# Redesigning a nanobody against a Bacillus glutaredoxin domain protein

The target is a glutaredoxin domain-containing protein from Bacillus.

Target sequence: MNLVMFKTVMCPKCAVISKFLRDQGVTFAVVDAEKQQKLVENFQIMSVPTTILLADDETEIARTTGVNPVELMELIHRLREGEMSNV

Starting nanobody, numbered sequentially along the chain: QVQLQESGGGLVQSGGSLRLSCAASRNLSNVFYMGWYRQAPGNQRELVASIVSDRYTYYVDSVKGRFTISRDIAENTVYLQMNSLNPEDTAVYYCKGFWLEDDSADEYWGKGTQVTVSS

A model of the two together, with the target as the first chain:
Amino acid sequence: MNLVMFKTVMCPKCAVISKFLRDQGVTFAVVDAEKQQKLVENFQIMSVPTTILLADDETEIARTTGVNPVELMELIHRLREGEMSNV
Amino acid sequence: QVQLQESGGGLVQSGGSLRLSCAASRNLSNVFYMGWYRQAPGNQRELVASIVSDRYTYYVDSVKGRFTISRDIAENTVYLQMNSLNPEDTAVYYCKGFWLEDDSADEYWGKGTQVTVSS
């Protein structure tokens, strides 16, 4: 499983999430929603930040938009459980 | 503005225990997360443990099984119980709090408390 955050260059809320994920030691990818429009269309991104938990085949498992602590922790918890099962 | 005040540091022999406390001036019921970080001389500050609500705790591998993070919402205090200390745990320990506002988040750090573990 992989965690991906859609962002723009000027996104204070995206910086909050990035900082939190790094503080938690969580590996995640960032996608520039202004440059990666095919990904934006494929995942139907309507706002940034949008953080998505992907399966290994890159299908979406779950998402959270904005800064929603409970939903974000649910994604992280699922990611960490998947990593423990694989190692 | 939030103030975080650490206490409970000191000098302890290897194998000993310490309990750190972090008193917060803001209500912990609304905090995004609280964490303990440490910085040894010449190193970058690193995460030791974090707690999000009463449901999610995280520990760096080097302290798993030895350290326990907890919080007391009624006293607005976060704790770090440190057992089986070794000299590699010697560092300044910092409390961190992360609260969300409407359009931003506010990160606050304590001033730190020294933990020194002698061999």

All structures here are computed, and every effect on binding is a prediction from the modelled interface, not a measurement.

## Design 1: Y56H

Swapping Tyr56 in the nanobody's CDR2 for histidine brings a predicted gain. The starting design has no reliable docked position, but now His56 rests against the target's helical residues Val70, Met73 and Glu74, and hydrogen bonds to Glu74. The smaller ring may fit this surface more easily. This design becomes the incumbent, the best so far and the base for further swaps.

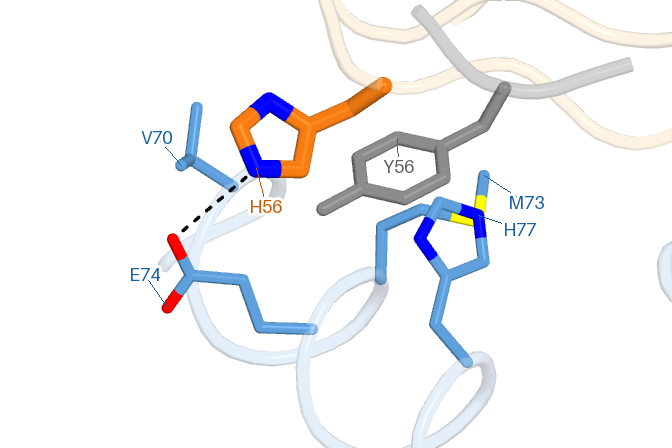
Y56H beside the target's Val70, Met73, Glu74 and His77, with the old side chain gray, the new one orange and target residues blue. These views use one predicted model apiece and draw its polar contacts as dashes; a bond that most other predictions lack is treated as absent in the text.

## Design 2: T57L

With T57L, also in CDR2, predicted affinity holds steady. Neither threonine nor leucine keeps a consistent contact with the target, so the extra hydrophobic bulk seems to have nothing to bury against. Thr57 stays.

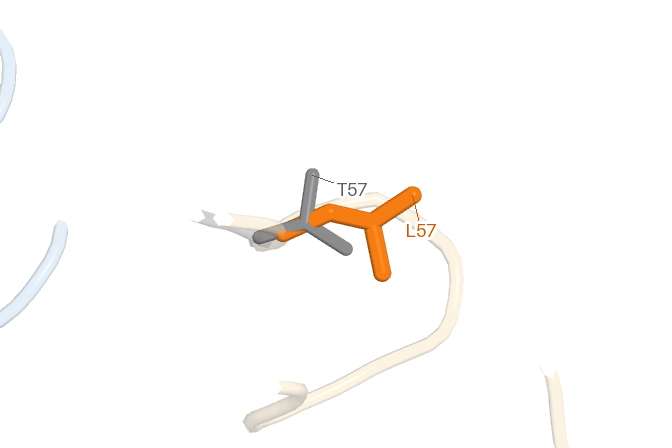
T57L, with no target residue near enough to draw.

## Design 3: F98M

F98M, in CDR3, makes no real difference to predicted binding. Phenylalanine lies against the target's Val16 and Lys19, while methionine keeps only Lys19. The ring's contact with Val16 appears dispensable here, and the incumbent stands.

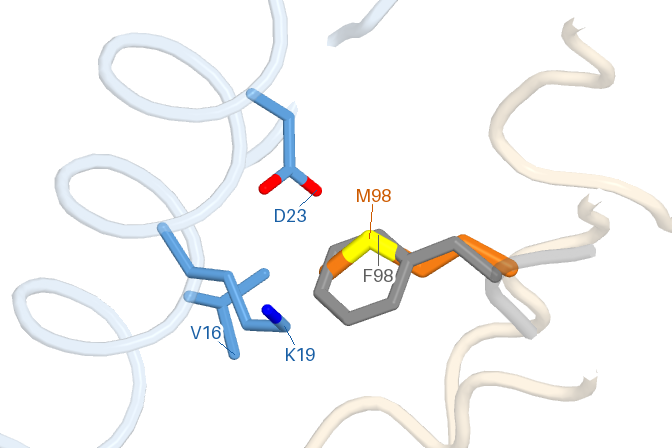
F98M with the target's Val16, Lys19 and Asp23.

## Design 4: F32K/S50Y

Combining F32K in CDR1 with S50Y in CDR2 produces a large predicted loss. In the incumbent, Phe32 sits on a hydrophobic patch formed by the target's Val16, Phe20, Val67 and Pro69, and Ser50 hydrogen bonds to the target's Gln24. The variant no longer docks convincingly. A charge on that greasy patch could be responsible, as could a bulky ring in place of a small serine. Both swaps are dropped.

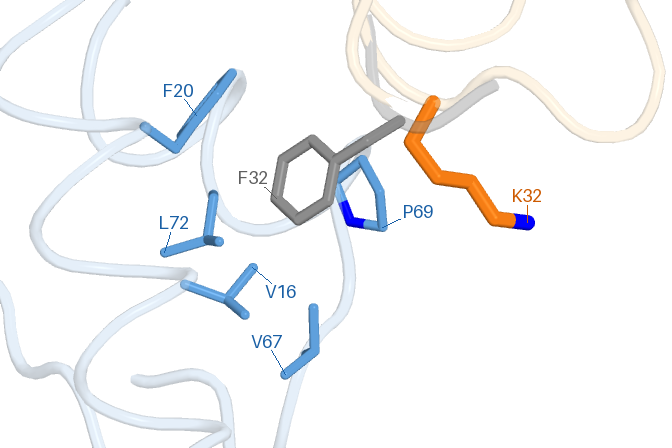
F32K, overlaid on the earlier design's pose, with the target's Val16, Phe20, Val67, Pro69 and Leu72.

## Design 5: S53N

Predicted affinity falls with S53N in CDR2. Serine only grazes the target's Val70, yet with asparagine the nanobody's placement becomes uncertain. So light a contact does not explain the result, though a larger polar group may sit poorly beside valine. Ser53 stays.

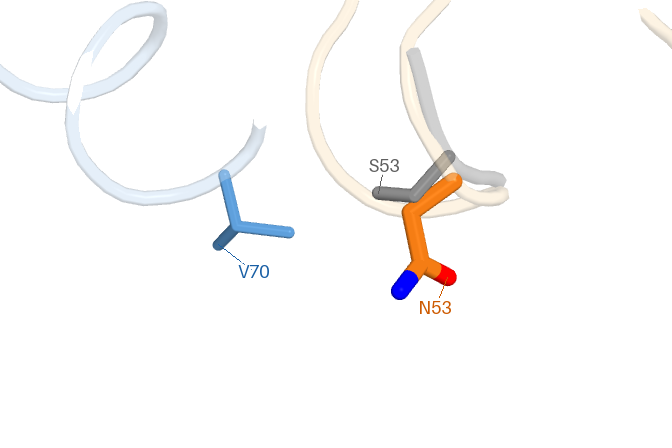
S53N next to the target's Val70.

## Design 6: A105E

The CDR3 swap A105E causes a steep predicted loss. Alanine's methyl group rests on the target's Val16, and with glutamate no dependable binding arrangement emerges. A long, charged side chain probably suits this close hydrophobic contact badly, even with the target's positive Lys19 on the same helix. The incumbent keeps Ala105.

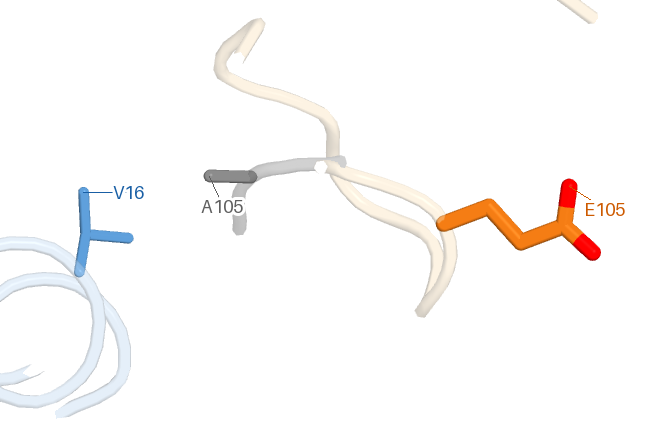
A105E, overlaid on the earlier design's pose, with the target's Val16.

## Design 7: F98M/E107D

Together, F98M and E107D in CDR3 raise predicted affinity. Met98 lies against the target's Lys19 and Phe20, where phenylalanine met Val16 and Lys19. Asp107 keeps glutamate's salt bridge to Lys19 and now also nestles against that lysine, while remaining near the like charge of the target's Asp23.

Since F98M alone was neutral, the shorter acid seems to make the difference, at least alongside Met98. Both swaps enter the incumbent.

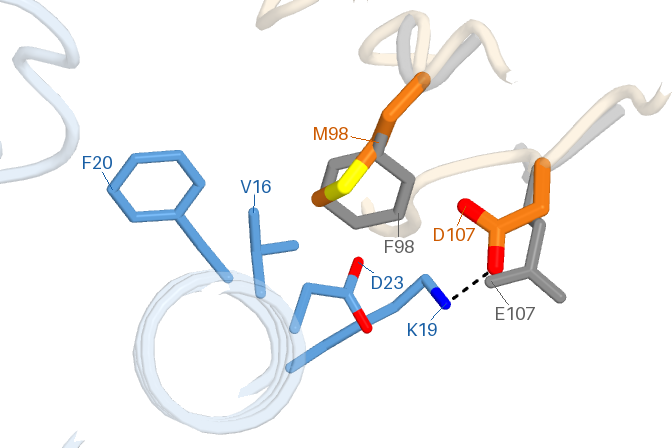
F98M/E107D with the target's Val16, Lys19, Phe20 and Asp23.

## Design 8: H56L

H56L leaves predicted affinity about level. Leucine covers the same target residues as histidine, Val70, Met73 and Glu74, but cannot hydrogen bond to Glu74. Over in CDR3, the nanobody's Asp103 picks up a contact with the target's Lys13. The hydrogen bond therefore looks optional, perhaps because covering this patch matters more. His56 is retained.

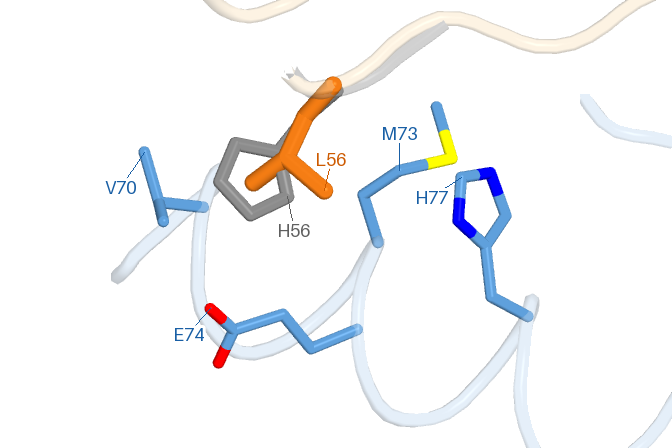
H56L with the target's Val70, Met73, Glu74 and His77.

## Design 9: D102G

A predicted gain follows D102G in CDR3. Neither residue touches the target consistently, so direct contacts do not account for it. Elsewhere, the nanobody's Tyr58 gains a hydrogen bond to the target's Arg80. Glycine may let the loop turn more comfortably, or shedding a negative charge may help. Gly102 is carried forward.

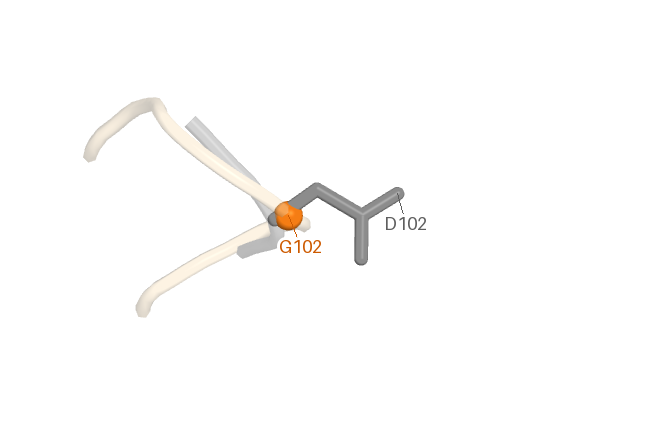
D102G, with no target residue within drawing range.

## Design 10: H56F/D103M

Pairing H56F in CDR2 with D103M in CDR3 lowers predicted affinity. Phe56 covers histidine's patch without the hydrogen bond to the target's Glu74, and Met103 meets the target's Pro12 just as aspartate did.

The nanobody's Arg55 gains a salt bridge to Glu74, and its Met98 reaches the target's Phe20. However, its Leu47 leaves Gln24, its Tyr58 leaves Met73, and its Thr57 loses a backbone hydrogen bond to His77. The larger ring may displace CDR2, but the two swaps cannot be separated, and neither is kept.

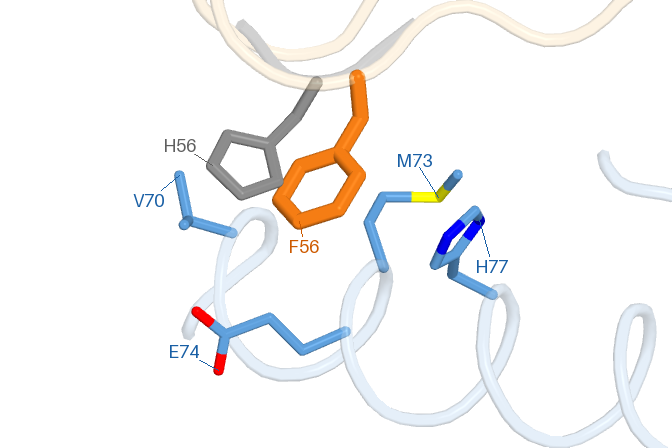
H56F with the target's Val70, Met73, Glu74 and His77.

## Design 11: H56L/M98F

H56L with M98F gives a predicted loss. Leu56 again forgoes the hydrogen bond to the target's Glu74, while Phe98 touches the target's Val16 as well as Lys19. Within CDR3, Leu100 moves from the target's Val16 to Val67, and Ala105 loses Lys19.

Each exchange was neutral alone in an earlier design, so the cost may come from combining them or from the changes since made to CDR3. The incumbent is unchanged.

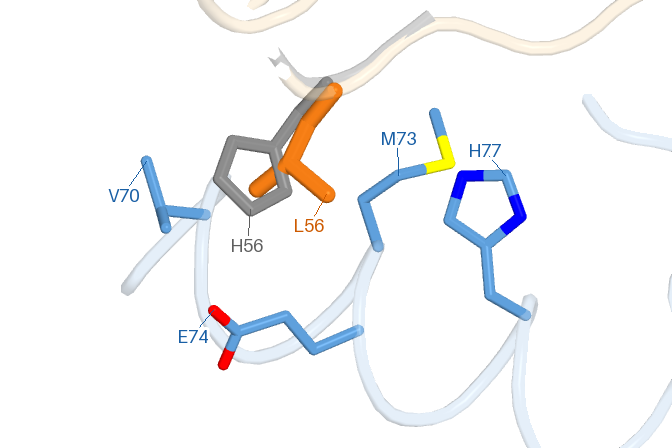
H56L, here paired with M98F, beside the target's Val70, Met73, Glu74 and His77.

## Design 12: S53I/L100D

Predicted affinity drops sharply with S53I in CDR2 and L100D in CDR3. Ile53 makes fuller contact with the target's Val70 than serine did. Leu100 had rested on the target's Val16, whereas aspartate merely brushes Lys13.

The nanobody's Met98 and Asp107 gain packing on Phe20 and Lys19 respectively, but its Phe32 loses Phe20, its Leu47 loses Gln24, and its His56 no longer hydrogen bonds to Glu74. Trading a hydrophobic contact for a charge is a plausible cause, though Ile53 may contribute. Both swaps are discarded.

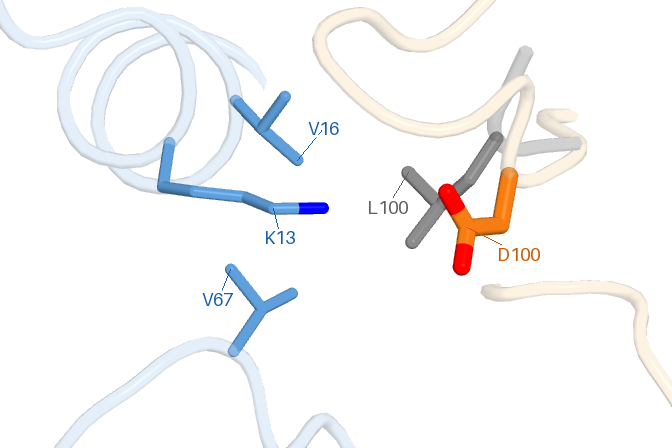
L100D with the target's Lys13, Val16 and Val67.

## Design 13: D107E

Returning to glutamate with D107E brings a predicted loss. Both acids form a salt bridge with the target's Lys19 and sit near its Asp23. Glutamate also leans on Lys19, but the nanobody's Ala105 loses its own contact there. The extra methylene may shift how CDR3 settles around the lysine. This agrees with design 7, and Asp107 stays.

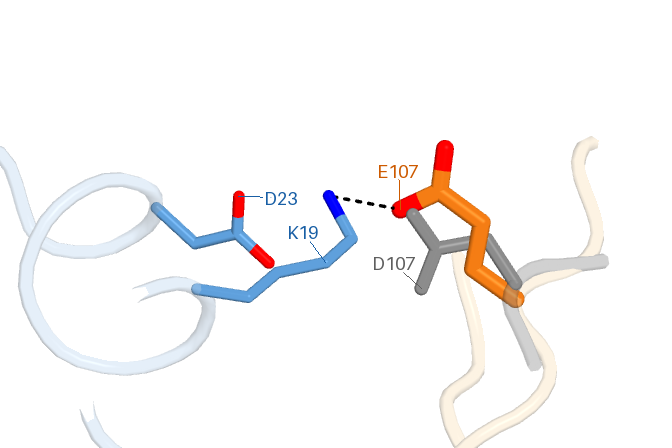
D107E with the target's Lys19 and Asp23.

## Design 14: L28I/S104Y

Predicted affinity rises with L28I in CDR1 and S104Y in CDR3. Position 28 has no lasting target contact with either residue. Ser104 only skimmed the target's Val16, while Tyr104 settles against the target's Pro12. Aromatic rings often stack well on proline, which makes this an appealing explanation, but neither swap is tested alone. Both join the incumbent.

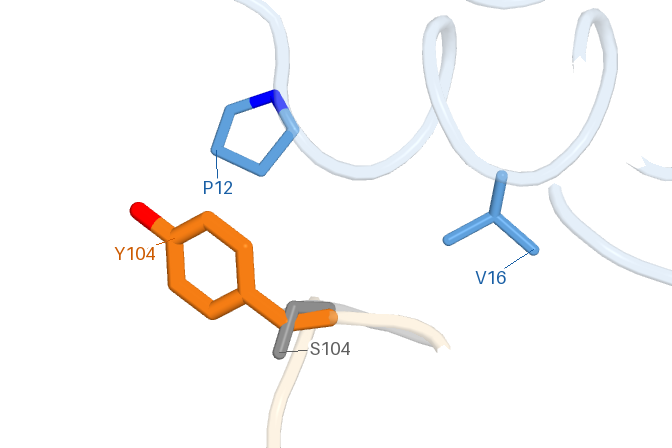
S104Y with the target's Pro12 and Val16.

## Design 15: D107G

D107G leads to a large predicted loss. Glycine gives up the salt bridge to the target's Lys19 and makes no stable contact of its own. The nanobody's Ala105 shifts from Lys19 to Val16, and its Met98 gains Phe20. The salt bridge seems to be worth far more than any relief from repulsion with the target's Asp23, although added loop flexibility could also hurt. Asp107 remains.

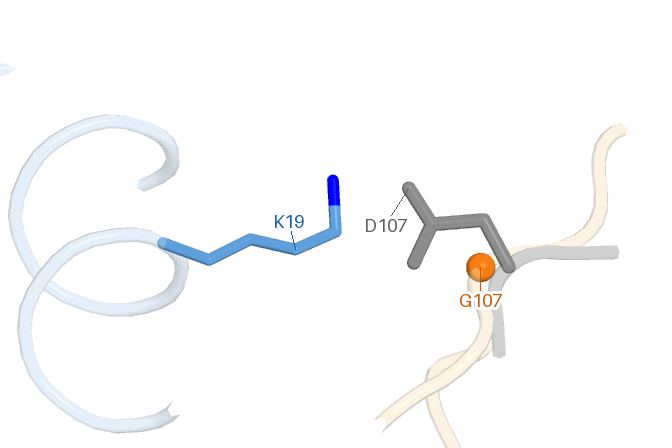
D107G beside the target's Lys19.

## Design 16: Y58N

Y58N, in CDR2, yields a predicted gain. Tyrosine lay against the target's Met73 and Arg80 and hydrogen bonded to Arg80. Asparagine gives up the packing on Arg80, but keeps that hydrogen bond and the Met73 contact, and adds a hydrogen bond to the target's Gln24. A compact amide, able to both donate and accept, seems well suited to linking these polar residues. Asn58 enters the incumbent.

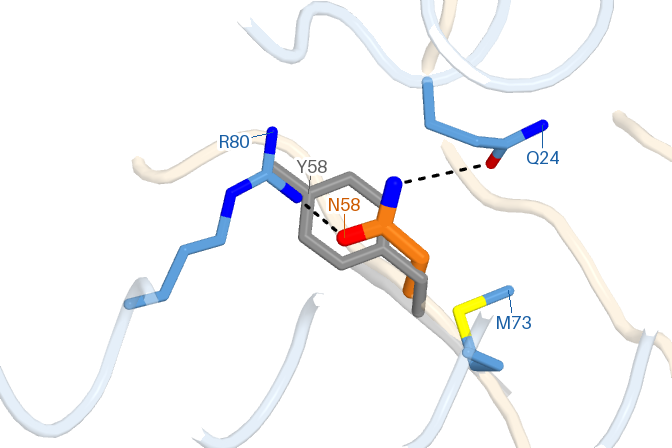
Y58N with the target's Gln24, Met73 and Arg80.

## Design 17: K96N

With K96N at the base of CDR3, predicted affinity declines. Lys96 forms a salt bridge with the target's Asp23, despite lying near the positive Lys19. The shorter, neutral asparagine holds on to neither. The attraction apparently outweighs the repulsion, so Lys96 stays.

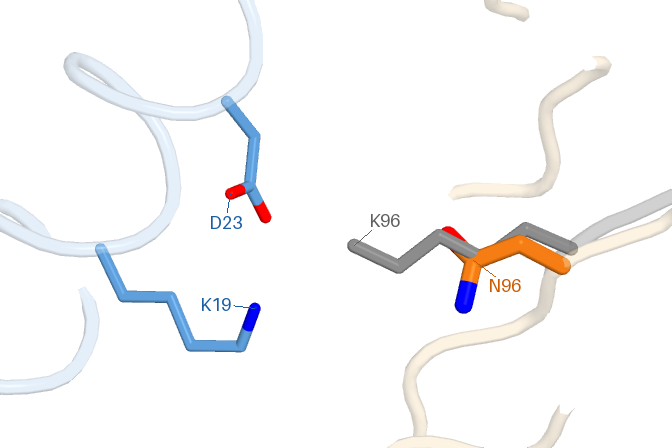
K96N with the target's Lys19 and Asp23.

## The final design

Design 16 is the best overall, carrying L28I/Y56H/Y58N/F98M/D102G/S104Y/E107D. It shows a large predicted gain over the start, and its interface is modelled with confidence.

Final sequence: QVQLQESGGGLVQSGGSLRLSCAASRNISNVFYMGWYRQAPGNQRELVASIVSDRHTNYVDSVKGRFTISRDIAENTVYLQMNSLNPEDTAVYYCKGMWLEGDYADDYWGKGTQVTVSS

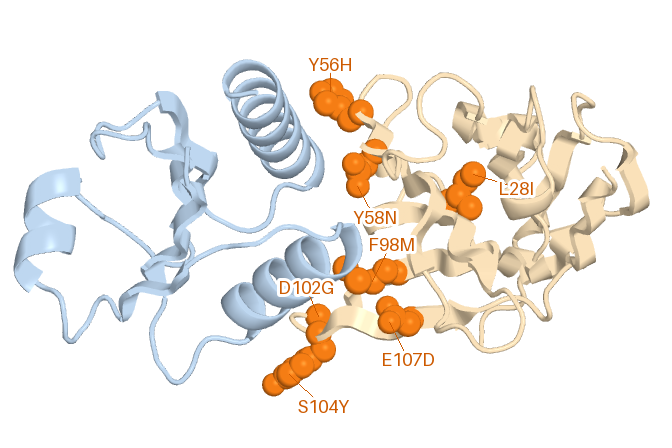
The final complex, with the target pale blue, the nanobody pale orange and side chains that differ from the start as orange spheres.

## What this target wants from a binder

The predictions favor hydrophobic cover over the target's nonpolar face. The nanobody's Phe32 sits on Val16, Phe20, Val67 and Pro69, its Val52 on Phe20, Pro69, Val70 and Met73, and its Leu100 on Val16. Tyr104 extends the cover to Pro12, though it arrives with another swap. Every design that puts a charge at nanobody position 32, 100 or 105 suffers a large predicted loss, but only A105E is tested alone.

They also favor complementary charges for the target's Lys19 and Asp23. The nanobody does best with aspartate at 107, ahead of glutamate and far ahead of glycine, and with lysine at 96, despite like charges nearby. Met98 and the small Ala105 flank Lys19, while Tyr33, never varied, hydrogen bonds to Asp23.

In CDR2, compact side chains are favored. Histidine or leucine at 56 covers the target's Val70, Met73 and Glu74, while designs with tyrosine or phenylalanine there fare worse, the latter in a paired swap. Asn58 links the target's Gln24 and Arg80, Ser50 also bonds to Gln24, and serine beats asparagine at 53. Away from direct contact, glycine is preferred to aspartate at 102.

Above all, the predictions favor keeping both salt bridges, keeping new charges off the hydrophobic surface around the target's Val16, and avoiding extra bulk where CDR2 meets the target.